Nanobody designs against an Actinoplanes anti-anti-sigma factor

Target, an anti-anti-sigma factor from Actinoplanes (possibly one domain of the protein): MTTLHVRGEVDLTNRDAFEAAIASRVDTGHDLAIDLSKLTFIDAGGLRALARAAARLEGQGRLLRLSGPSRHLRRLLVLVGLAHLMV

Starting nanobody (VHH): QVQLQESGGGLVQAGGSLRLSCAGSGRFSGIVAVAWFRQAPGKEREFVSSIIWSDGDTVYRDSVKGRFTIARDNAANAVYLQMNSLKPEDTAVYYCAAIDQRSLREYWGQGTQVTVSS

In silico complex, binder last:
């Protein structure tokens, strides 16, 4: 299990960096944990990045897990159908 | 200030198809996603499918993948759920929901009954 720690906001200004950080961990060949405990905001593009990462890892027989989302973010994850990724 | 109204539910035989519509009124600026949920009697409400409003990306629960298709019409503020190969276990009240990205205010429709007979 490799871990990516995310803090602050994920939006248009840093989406490419967010995607690159995910990609580098996917390249390790391990399951991926993303710690959302310091994440305060995520836009539609960031949610798409999480969904695509989950699908890519699942297609390789690997897991994406999301830990520590705020109540605010947890509800957003539920409504867009990513609840199954939460630990 | 978003209002949602579902329609298109009904009684159908197993293997049949239905198309649900979710018509929205009010301001959709700020809505991040629209989703379908369903609730059978005595069960918890469960996620069915969602669509990211701005780019059209979709998510499906595993049990409906390949059978259900969610689509949007941004100009009409509408979302559709095409349900094919229906099974008795798909019987439920289907709700559409929209969520505001920043406030996380949730807007829910009143629901439409889908009944699949064997």
């Amino acid at each position: 299990m490799t871990t990516l720690h995310v803090r602050g906001e994920v939006d248009l200004t840093n989406r490419d960096a967010f995607e690159a950080a995910i990609a580098s961990r996917v390249d390790t060949g391990h399951d991926l944990a993303i710690d959302l405990s310091k994440l305060t905001f995520i836009d539609a593009g960031g949610l798409r990045a999480l969904a695509r990462a989950a699908a890519r890892l699942e297609g390789q027989g690997r897991l994406l897990r999301l830990s520590g989302p705020s109540r605010h973010l947890r509800r957003l994850l539920v409504l867009v159908g990513l609840a199954h990724l939460m630990v | 200030q978003v209002q949602l109204q579902e329609s298109g539910g009904g009684l159908v035989q197993a293997g049949g198809s239905l198309r649900l519509s979710c018509a929205g009124s009010g301001r959709f600026s700020g809505i991040v996603a629209v989703a379908w949920f369903r609730q059978a009697p005595g069960k918890e409400r469960e996620f069915v499918s969602s669509i990211i409003w701005s780019d059209g990306d979709t998510v499906y629960r595993d049990s409906v993948k390949g059978r259900f298709t969610i689509a949007r019409d941004n100009a009409a503020n509408a979302v559709y759920l095409q349900m094919n190969s229906l099974k008795p276990e798909d019987t439920a009240v289907y709700y559409c929901a929209a969520i505001d990205q920043r406030s996380l205010r949730e807007y829910w429709g009143q629901g439409t009954q889908v009944t699949v007979s064997s």

The site was mostly helical, with hydrophobic target residues A44, L47, L76, V78, L79 and V80 bordered by the basic R48 and R75, by H72, and by loop residues F41, D43 and G81. The starting nanobody met it with all three CDRs and with framework residues F37, F47 and W108. Numbering runs sequentially along each chain rather than by an antibody scheme, and every mutation is in the nanobody.

All structures and binding effects here are model predictions, and experiments might show otherwise. Each design was made from, and compared with, the best one so far, called the incumbent.

Design 1. D57T, in CDR2, ranked far higher than the starting nanobody. The aspartate had formed salt bridges with target R48 and R52. Threonine gave these up but still rested against R48, whose charge remained paired with nanobody D55. Elsewhere, nanobody F37 reached target V78, I52 reached target L47, and Q101 gained a hydrogen bond to the backbone of target A44. A small neutral residue at 57 may have let the whole binding face settle more closely, outweighing the lost charge pairs. This design became the incumbent.

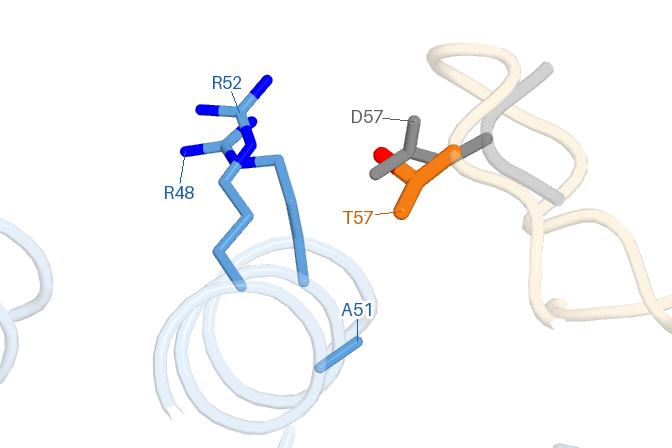
D57T near target R48, A51 and R52, with the old side chain in gray, the new one in orange and target residues in blue. Each close-up shows one of several predicted models, with close polar atoms joined by dashes; the text counts only contacts that most of the models share.

Design 2. S50T, also in CDR2, was predicted to impair binding severely. The serine had lain against target V80 and hydrogen-bonded to its backbone. Threonine kept the contact but lost the hydrogen bond, and added contact between nanobody D55 and target R48 did not compensate. Since threonine also carries a hydroxyl, its extra methyl group probably kept that hydroxyl from taking the right position. S50 was retained.

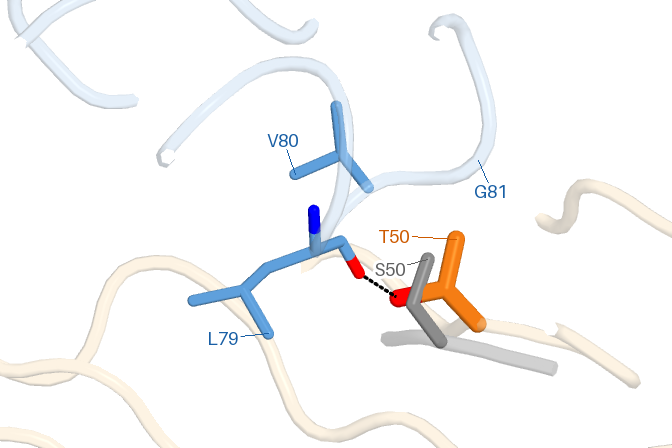
S50T beside target L79, V80 and G81.

Design 3. With S50W, predicted binding was far weaker. Tryptophan removed the hydroxyl that had bonded to the backbone of target V80, and the model could no longer place the nanobody with confidence. The surroundings were hydrophobic, but an indole ring was probably much too large for the space a serine had filled.

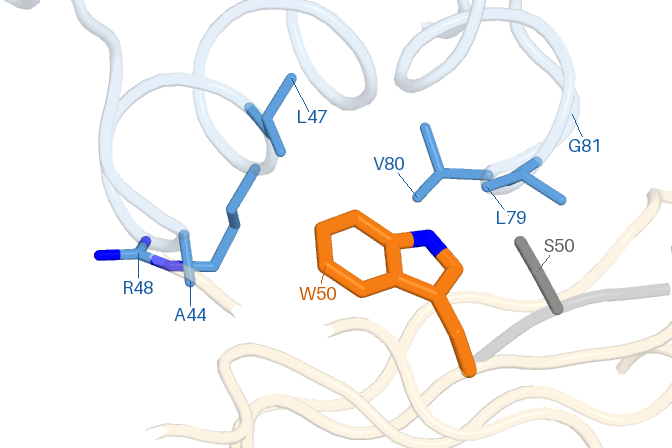
S50W with target A44, L47, R48, L79, V80 and G81.

Design 4. V59L in CDR2, combined with R102W and E106Q in CDR3, ranked far lower. In the incumbent, V59 had sat against target G81, R102 had leaned on target F41, and E106 had paired with target R75 while touching L79. No reliable complex emerged for the variant. Leucine and tryptophan added bulk at existing contacts and glutamine removed a charge, but the loss could not be assigned to any one of them.

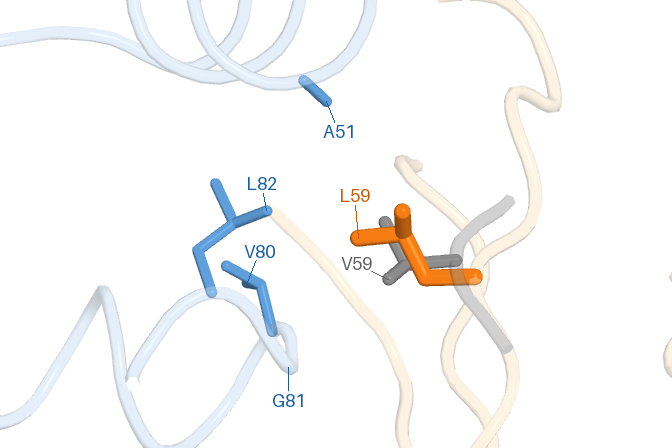
V59L near target A51, V80, G81 and L82.

Design 5. E106I alone was predicted to be strongly deleterious. Glutamate had offered target R75 a salt bridge and target L79 a nonpolar stem to rest on, and with isoleucine the binding mode became uncertain. Although isoleucine might seem a good partner for L79, it branches close to the backbone and has no polar tip. Either feature could have been a poor fit next to an arginine.

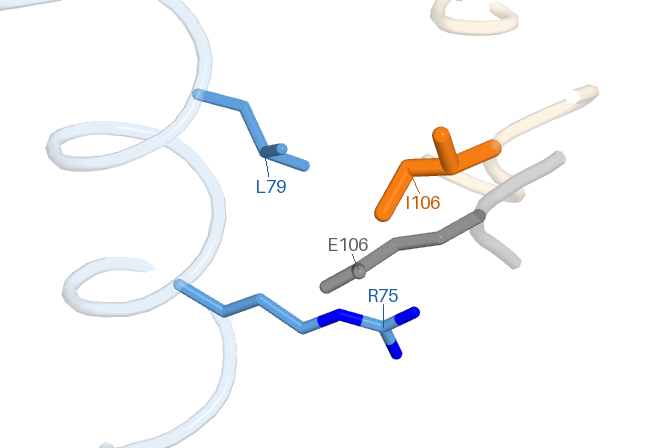
E106I beside target R75 and L79.

Design 6. S50T in CDR2, with L104K and E106D in CDR3, ranked far below the incumbent. No dependable pose was found. Lysine put a positive charge where leucine had covered target H72 and L76, close to the basic R75, and aspartate shortened the side chain that had reached R75. Because S50T had already been damaging alone, this design said little about either CDR3 mutation.

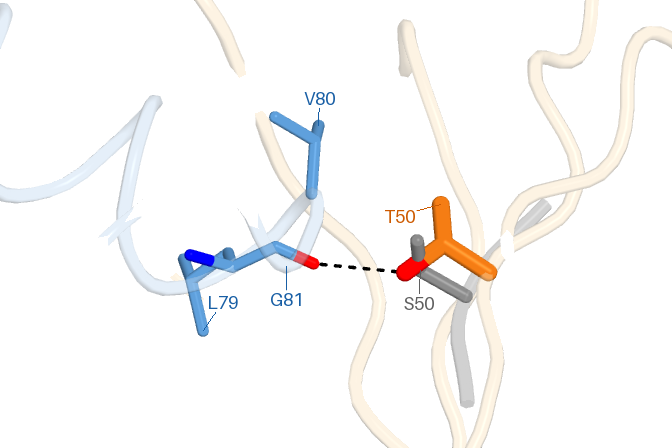
S50T in design 6, with target L79, V80 and G81.

Design 7. V32A in CDR1, with I99G and L104F in CDR3, made predicted binding much weaker. V32 had been seated on target A44, whereas alanine only grazed A44 and L47. I99 had covered target L76 and L79, whereas glycine hardly reached L79. Phenylalanine at 104 kept the leucine's partners, target H72 and L76. Nanobody A35 moved onto L79 as E106 came off it. Stripping side chains from the hydrophobic center was a plausible cause, though none of the mutations was tested alone.

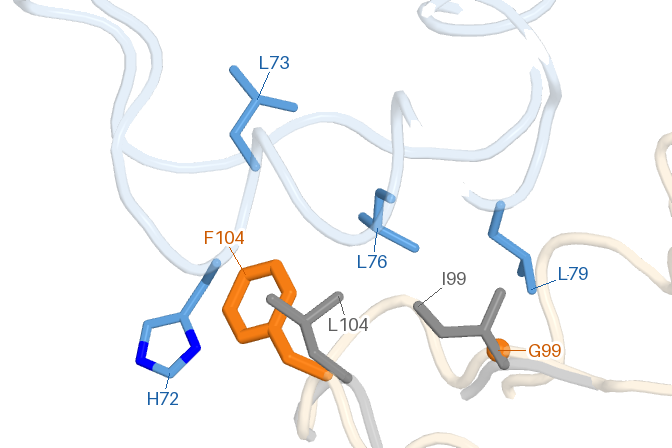
L104F and I99G near target H72, L73, L76 and L79.

Design 8. A35G, in CDR1, was predicted to be neutral. Alanine had made only marginal contact with target L79, and so did glycine. Nanobody E106 lost its contact with L79 without an evident cost. The methyl group at 35 therefore seemed to contribute little, and with nothing gained, the incumbent kept A35.

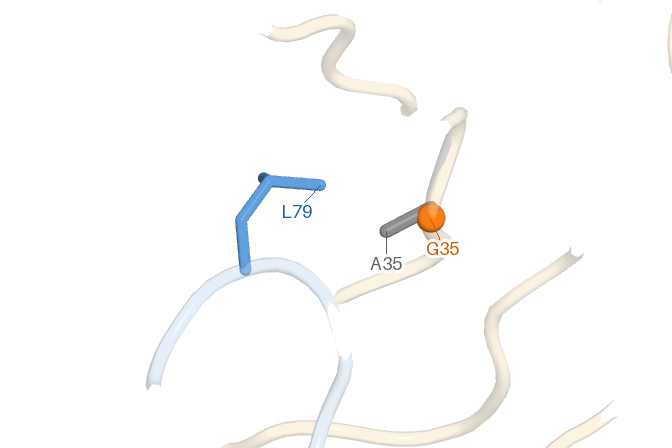
A35G next to target L79.

Design 9. S50R in CDR2, together with L104H and E106Y in CDR3, ranked far lower. The model did not settle on a bound arrangement. Arginine brought a long, charged side chain to the apparently tight spot at target V80. Histidine made the contact with target H72 and L76 more polar, and tyrosine replaced the acid facing target R75 with a ring. The earlier results at 50 made arginine a suspect, without clearing the other two.

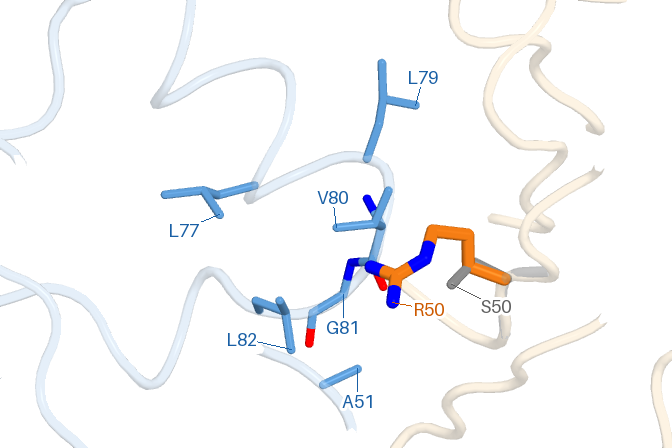
S50R, laid onto the earlier design's pose, with target A51, L77, L79, V80, G81 and L82.

Design 10. T57D and T58K in CDR2, with L104A in CDR3, were predicted to impair binding greatly. The restored aspartate touched target R48 and regained a salt bridge with R52, while position 58 had no stable target partner before or after. Alanine at 104 touched target H72 and R75 but left L76. New contacts linked nanobody A35 to target L79 and I99 to R75, and a backbone hydrogen bond joined Q101 and target H72. However, I52 left target L47, V59 left G81, and Q101 lost its bond to the A44 backbone. The I52 and Q101 losses undid gains from design 1, consistent with aspartate at 57 favoring a poorer fit, although L104A may have contributed.

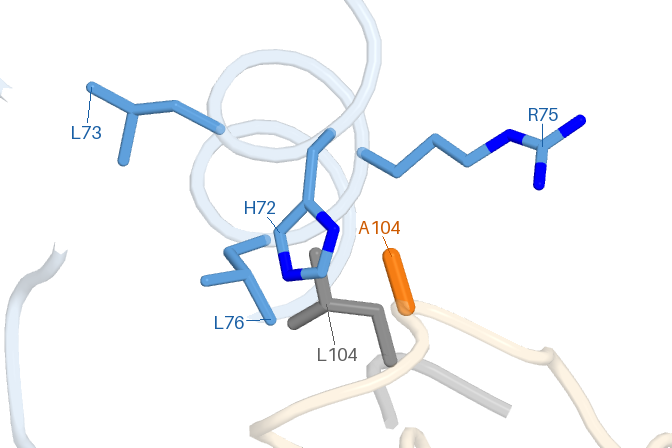
L104A near target H72, L73, R75 and L76.

Design 11. The combination of S50Q and T57I in CDR2 with L104R in CDR3 gave far weaker predicted binding. Its placement on the target was unreliable. Glutamine can form hydrogen bonds, but was probably too long to reproduce the serine's bond to target V80. Isoleucine removed the hydroxyl beside target R48, and arginine put a positive charge where leucine had lain on target H72 and L76. Their separate effects were not resolved.

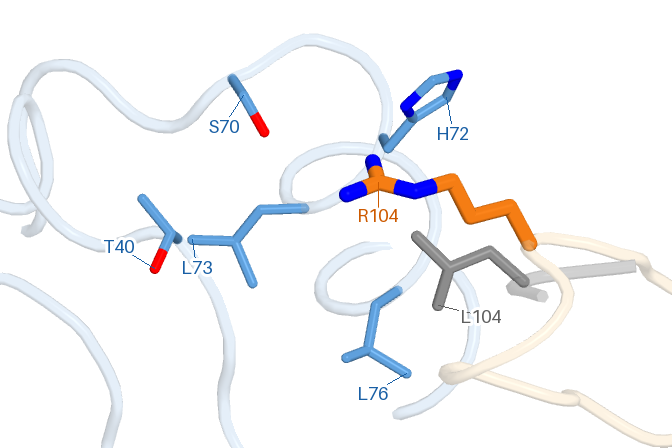
L104R, laid onto the earlier design's pose, with target T40, S70, H72, L73 and L76.

Design 12. A33S in CDR1, T57D in CDR2 and Q101Y in CDR3 together ranked far lower. The nanobody bound in a different orientation. Q101 had lain against target F41 and D43 and bonded to the A44 backbone, but tyrosine sat on V80 instead. Residue 57 left target R48 for a salt bridge with R71 and hydrogen bonds with H72, and the faint contact at 33 moved from target V80 to L76. Losing the glutamine's anchor may have helped release the original pose, but the mutations were not separated.

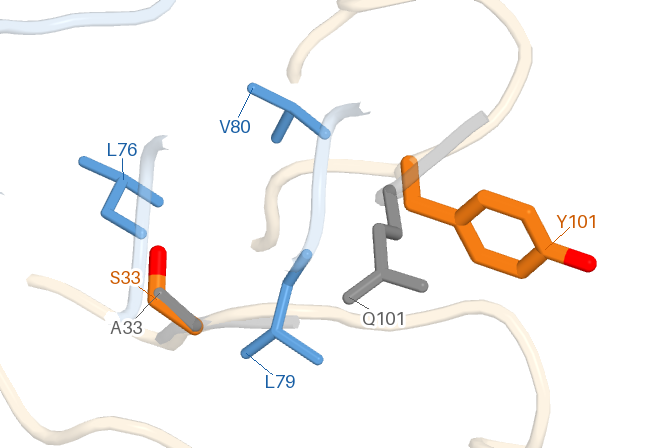
Q101Y and A33S, with the old binder laid onto the new pose, near target L76, L79 and V80.

Design 13. A35F in CDR1, I52K in CDR2 and Q101I in CDR3 were jointly predicted to be highly deleterious. No convincing complex was obtained. Phenylalanine added a large ring where alanine had just brushed target L79. Lysine replaced an isoleucine nestled among target A44, L47 and R48, bringing like charge toward the arginine. Isoleucine at 101 had no amide with which to bond to the A44 backbone. Any of these could have disrupted the interface.

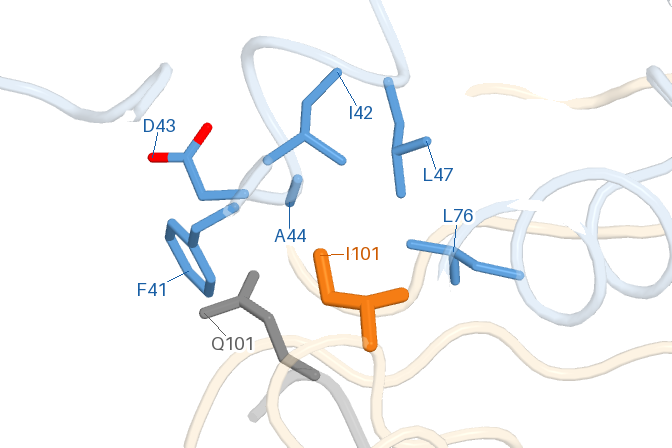
Q101I, laid onto the earlier design's pose, with target F41, I42, D43, A44, L47 and L76.

Design 14. Three CDR2 mutations, S50A, D55S and T57R, ranked far below the incumbent. The resulting pose could not be trusted. Alanine would fit where serine had been, but lacked the hydroxyl for the target V80 backbone. D55S removed the salt bridge with target R48, and T57R placed a positive charge near target R48 and R52. Lost hydrogen bonding and charge repulsion were both reasonable explanations.

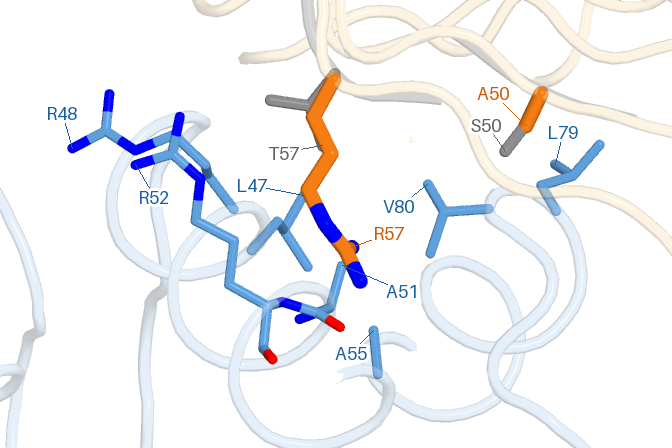
T57R and S50A, laid onto the earlier design's pose, with target L47, R48, A51, R52, A55, L79 and V80.

Design 15. With A33G and A35L in CDR1 and T57D in CDR2, predicted binding fell sharply. The model gave no clear binding mode. The two alanines had only skimmed target V80 and L79, respectively. Glycine may have loosened the chain at 33, and leucine may have crowded L79. T57D also reversed the gain of design 1 beside target R48, so the CDR1 mutations could not be judged on their own.

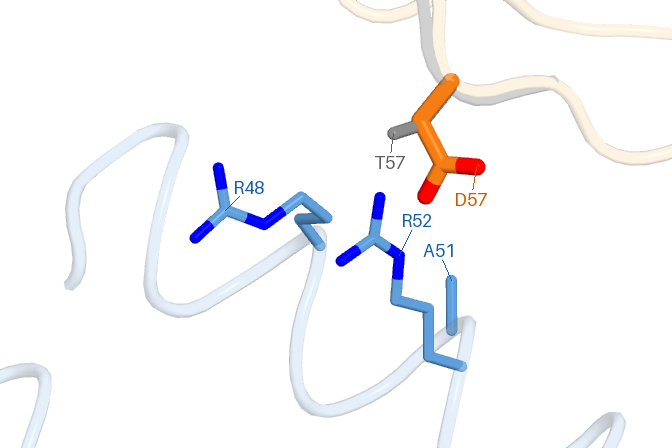
T57D, laid onto the earlier design's pose, with target R48, A51 and R52.

Design 16. A33V in CDR1, with R105E and E106Q in CDR3, ranked higher. Where alanine had scarcely reached target V80, valine made firm contact with both L79 and V80. R105 had had no consistent partner, and glutamate there lightly touched target R75. Glutamine at 106 gave up the salt bridge with R75 but stayed on L79, and nanobody I99 gained contact with R75. Valine plausibly filled a hydrophobic gap, while the charge reversal at 105 may have offset the acid lost at 106, though no mutation could be credited individually. The salt bridge at 106 was evidently dispensable in this setting, and E106Q, also present in design 4, was not always harmful. All three mutations were carried into the new incumbent.

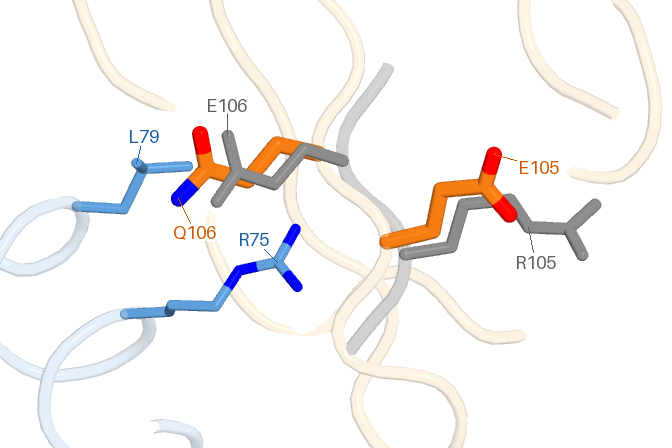
E106Q and R105E beside target R75 and L79.

Design 17. I52Y in CDR2, with I99T and L104F in CDR3, ranked far lower than that incumbent. The nanobody shifted on the target. Tyrosine at 52 left target A44 and L47, lay against R48 and A51, and bonded to the V80 backbone. Threonine at 99 kept only a trace of contact with target L79, where isoleucine had spanned R75, L76 and L79. Residue 104 traded target H72 and a backbone hydrogen bond with R75 for D43, A44, L47 and L76. Nanobody D55, T57 and K65 gained contacts with target R52, A51 and E58, respectively, but framework F37 came off target V78 and L79, and F47 came off V80. The new contacts apparently could not replace that hydrophobic core.

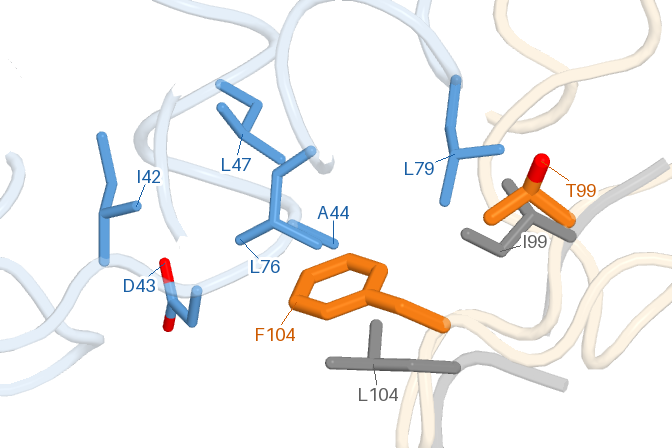
L104F and I99T, with the old binder laid onto the new pose, near target I42, D43, A44, L47, L76 and L79.

Design 18. S50N in CDR2, with A98P and R102H in CDR3, was predicted to impair binding heavily. The complex was not confidently modelled. Asparagine was larger than the serine that had bonded to target V80. Proline, replacing an alanine at the fringe of target L79, may have distorted the base of CDR3, and histidine shortened the side chain that had rested on target F41. The result matched the other substitutions at 50 but did not isolate S50N.

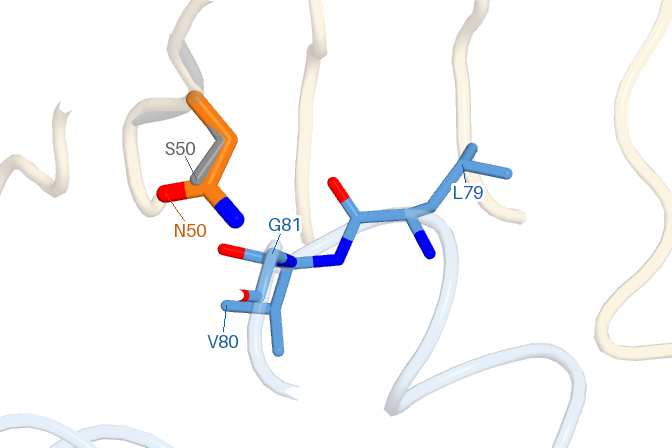
S50N, laid onto the earlier design's pose, with target L79, V80 and G81.

The best design overall was design 16, carrying A33V, D57T, R105E and E106Q. It ranked far higher than the starting nanobody, and its interface was predicted with confidence.

Final nanobody: QVQLQESGGGLVQAGGSLRLSCAGSGRFSGIVVVAWFRQAPGKEREFVSSIIWSDGTTVYRDSVKGRFTIARDNAANAVYLQMNSLKPEDTAVYYCAAIDQRSLEQYWGQGTQVTVSS

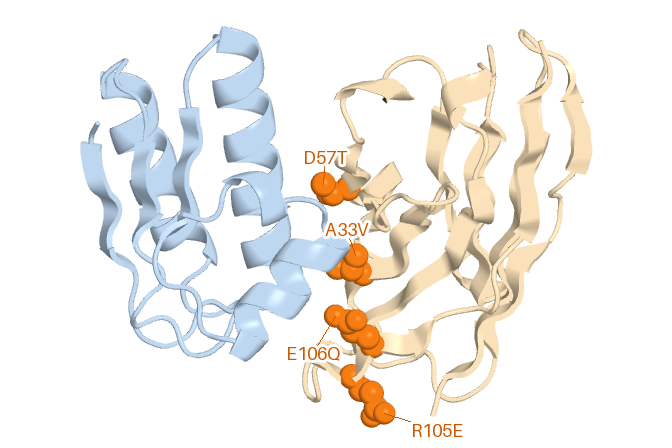
The final complex, with the target in pale blue, the nanobody in pale orange and the side chains that differ from the start as orange spheres.

The predictions favored a binder that covered the target's hydrophobic patch closely. Nanobody V33, F37, F47 and I99 enclosed target L76, V78, L79 and V80, with V59 on G81, while V32 and I52 covered the A44 and L47 side. Aliphatic side chains of moderate size suited these CDR positions, alongside the framework aromatics. Two polar residues anchored the nanobody to the target backbone, S50 at V80 and Q101 at A44. Serine at 50 was the clearest requirement, since even threonine ranked far lower and no design that replaced it held its rank.

At the rim, the predictions favored neutral threonine at 57 beside target R48, with D55 supplying the salt bridge. They also favored keeping R102 on target F41, leucine at 104 against H72, and a long polar residue at 106, either glutamate or, alongside V33 and E105, glutamine. The clearest things to avoid were extra bulk at 50, aspartate at 57 and isoleucine at 106. Less certainly, because these came only in combinations, the predictions disfavored shrinking I99, enlarging A35, replacing Q101 or L104, and bringing positive charge toward the target's arginines.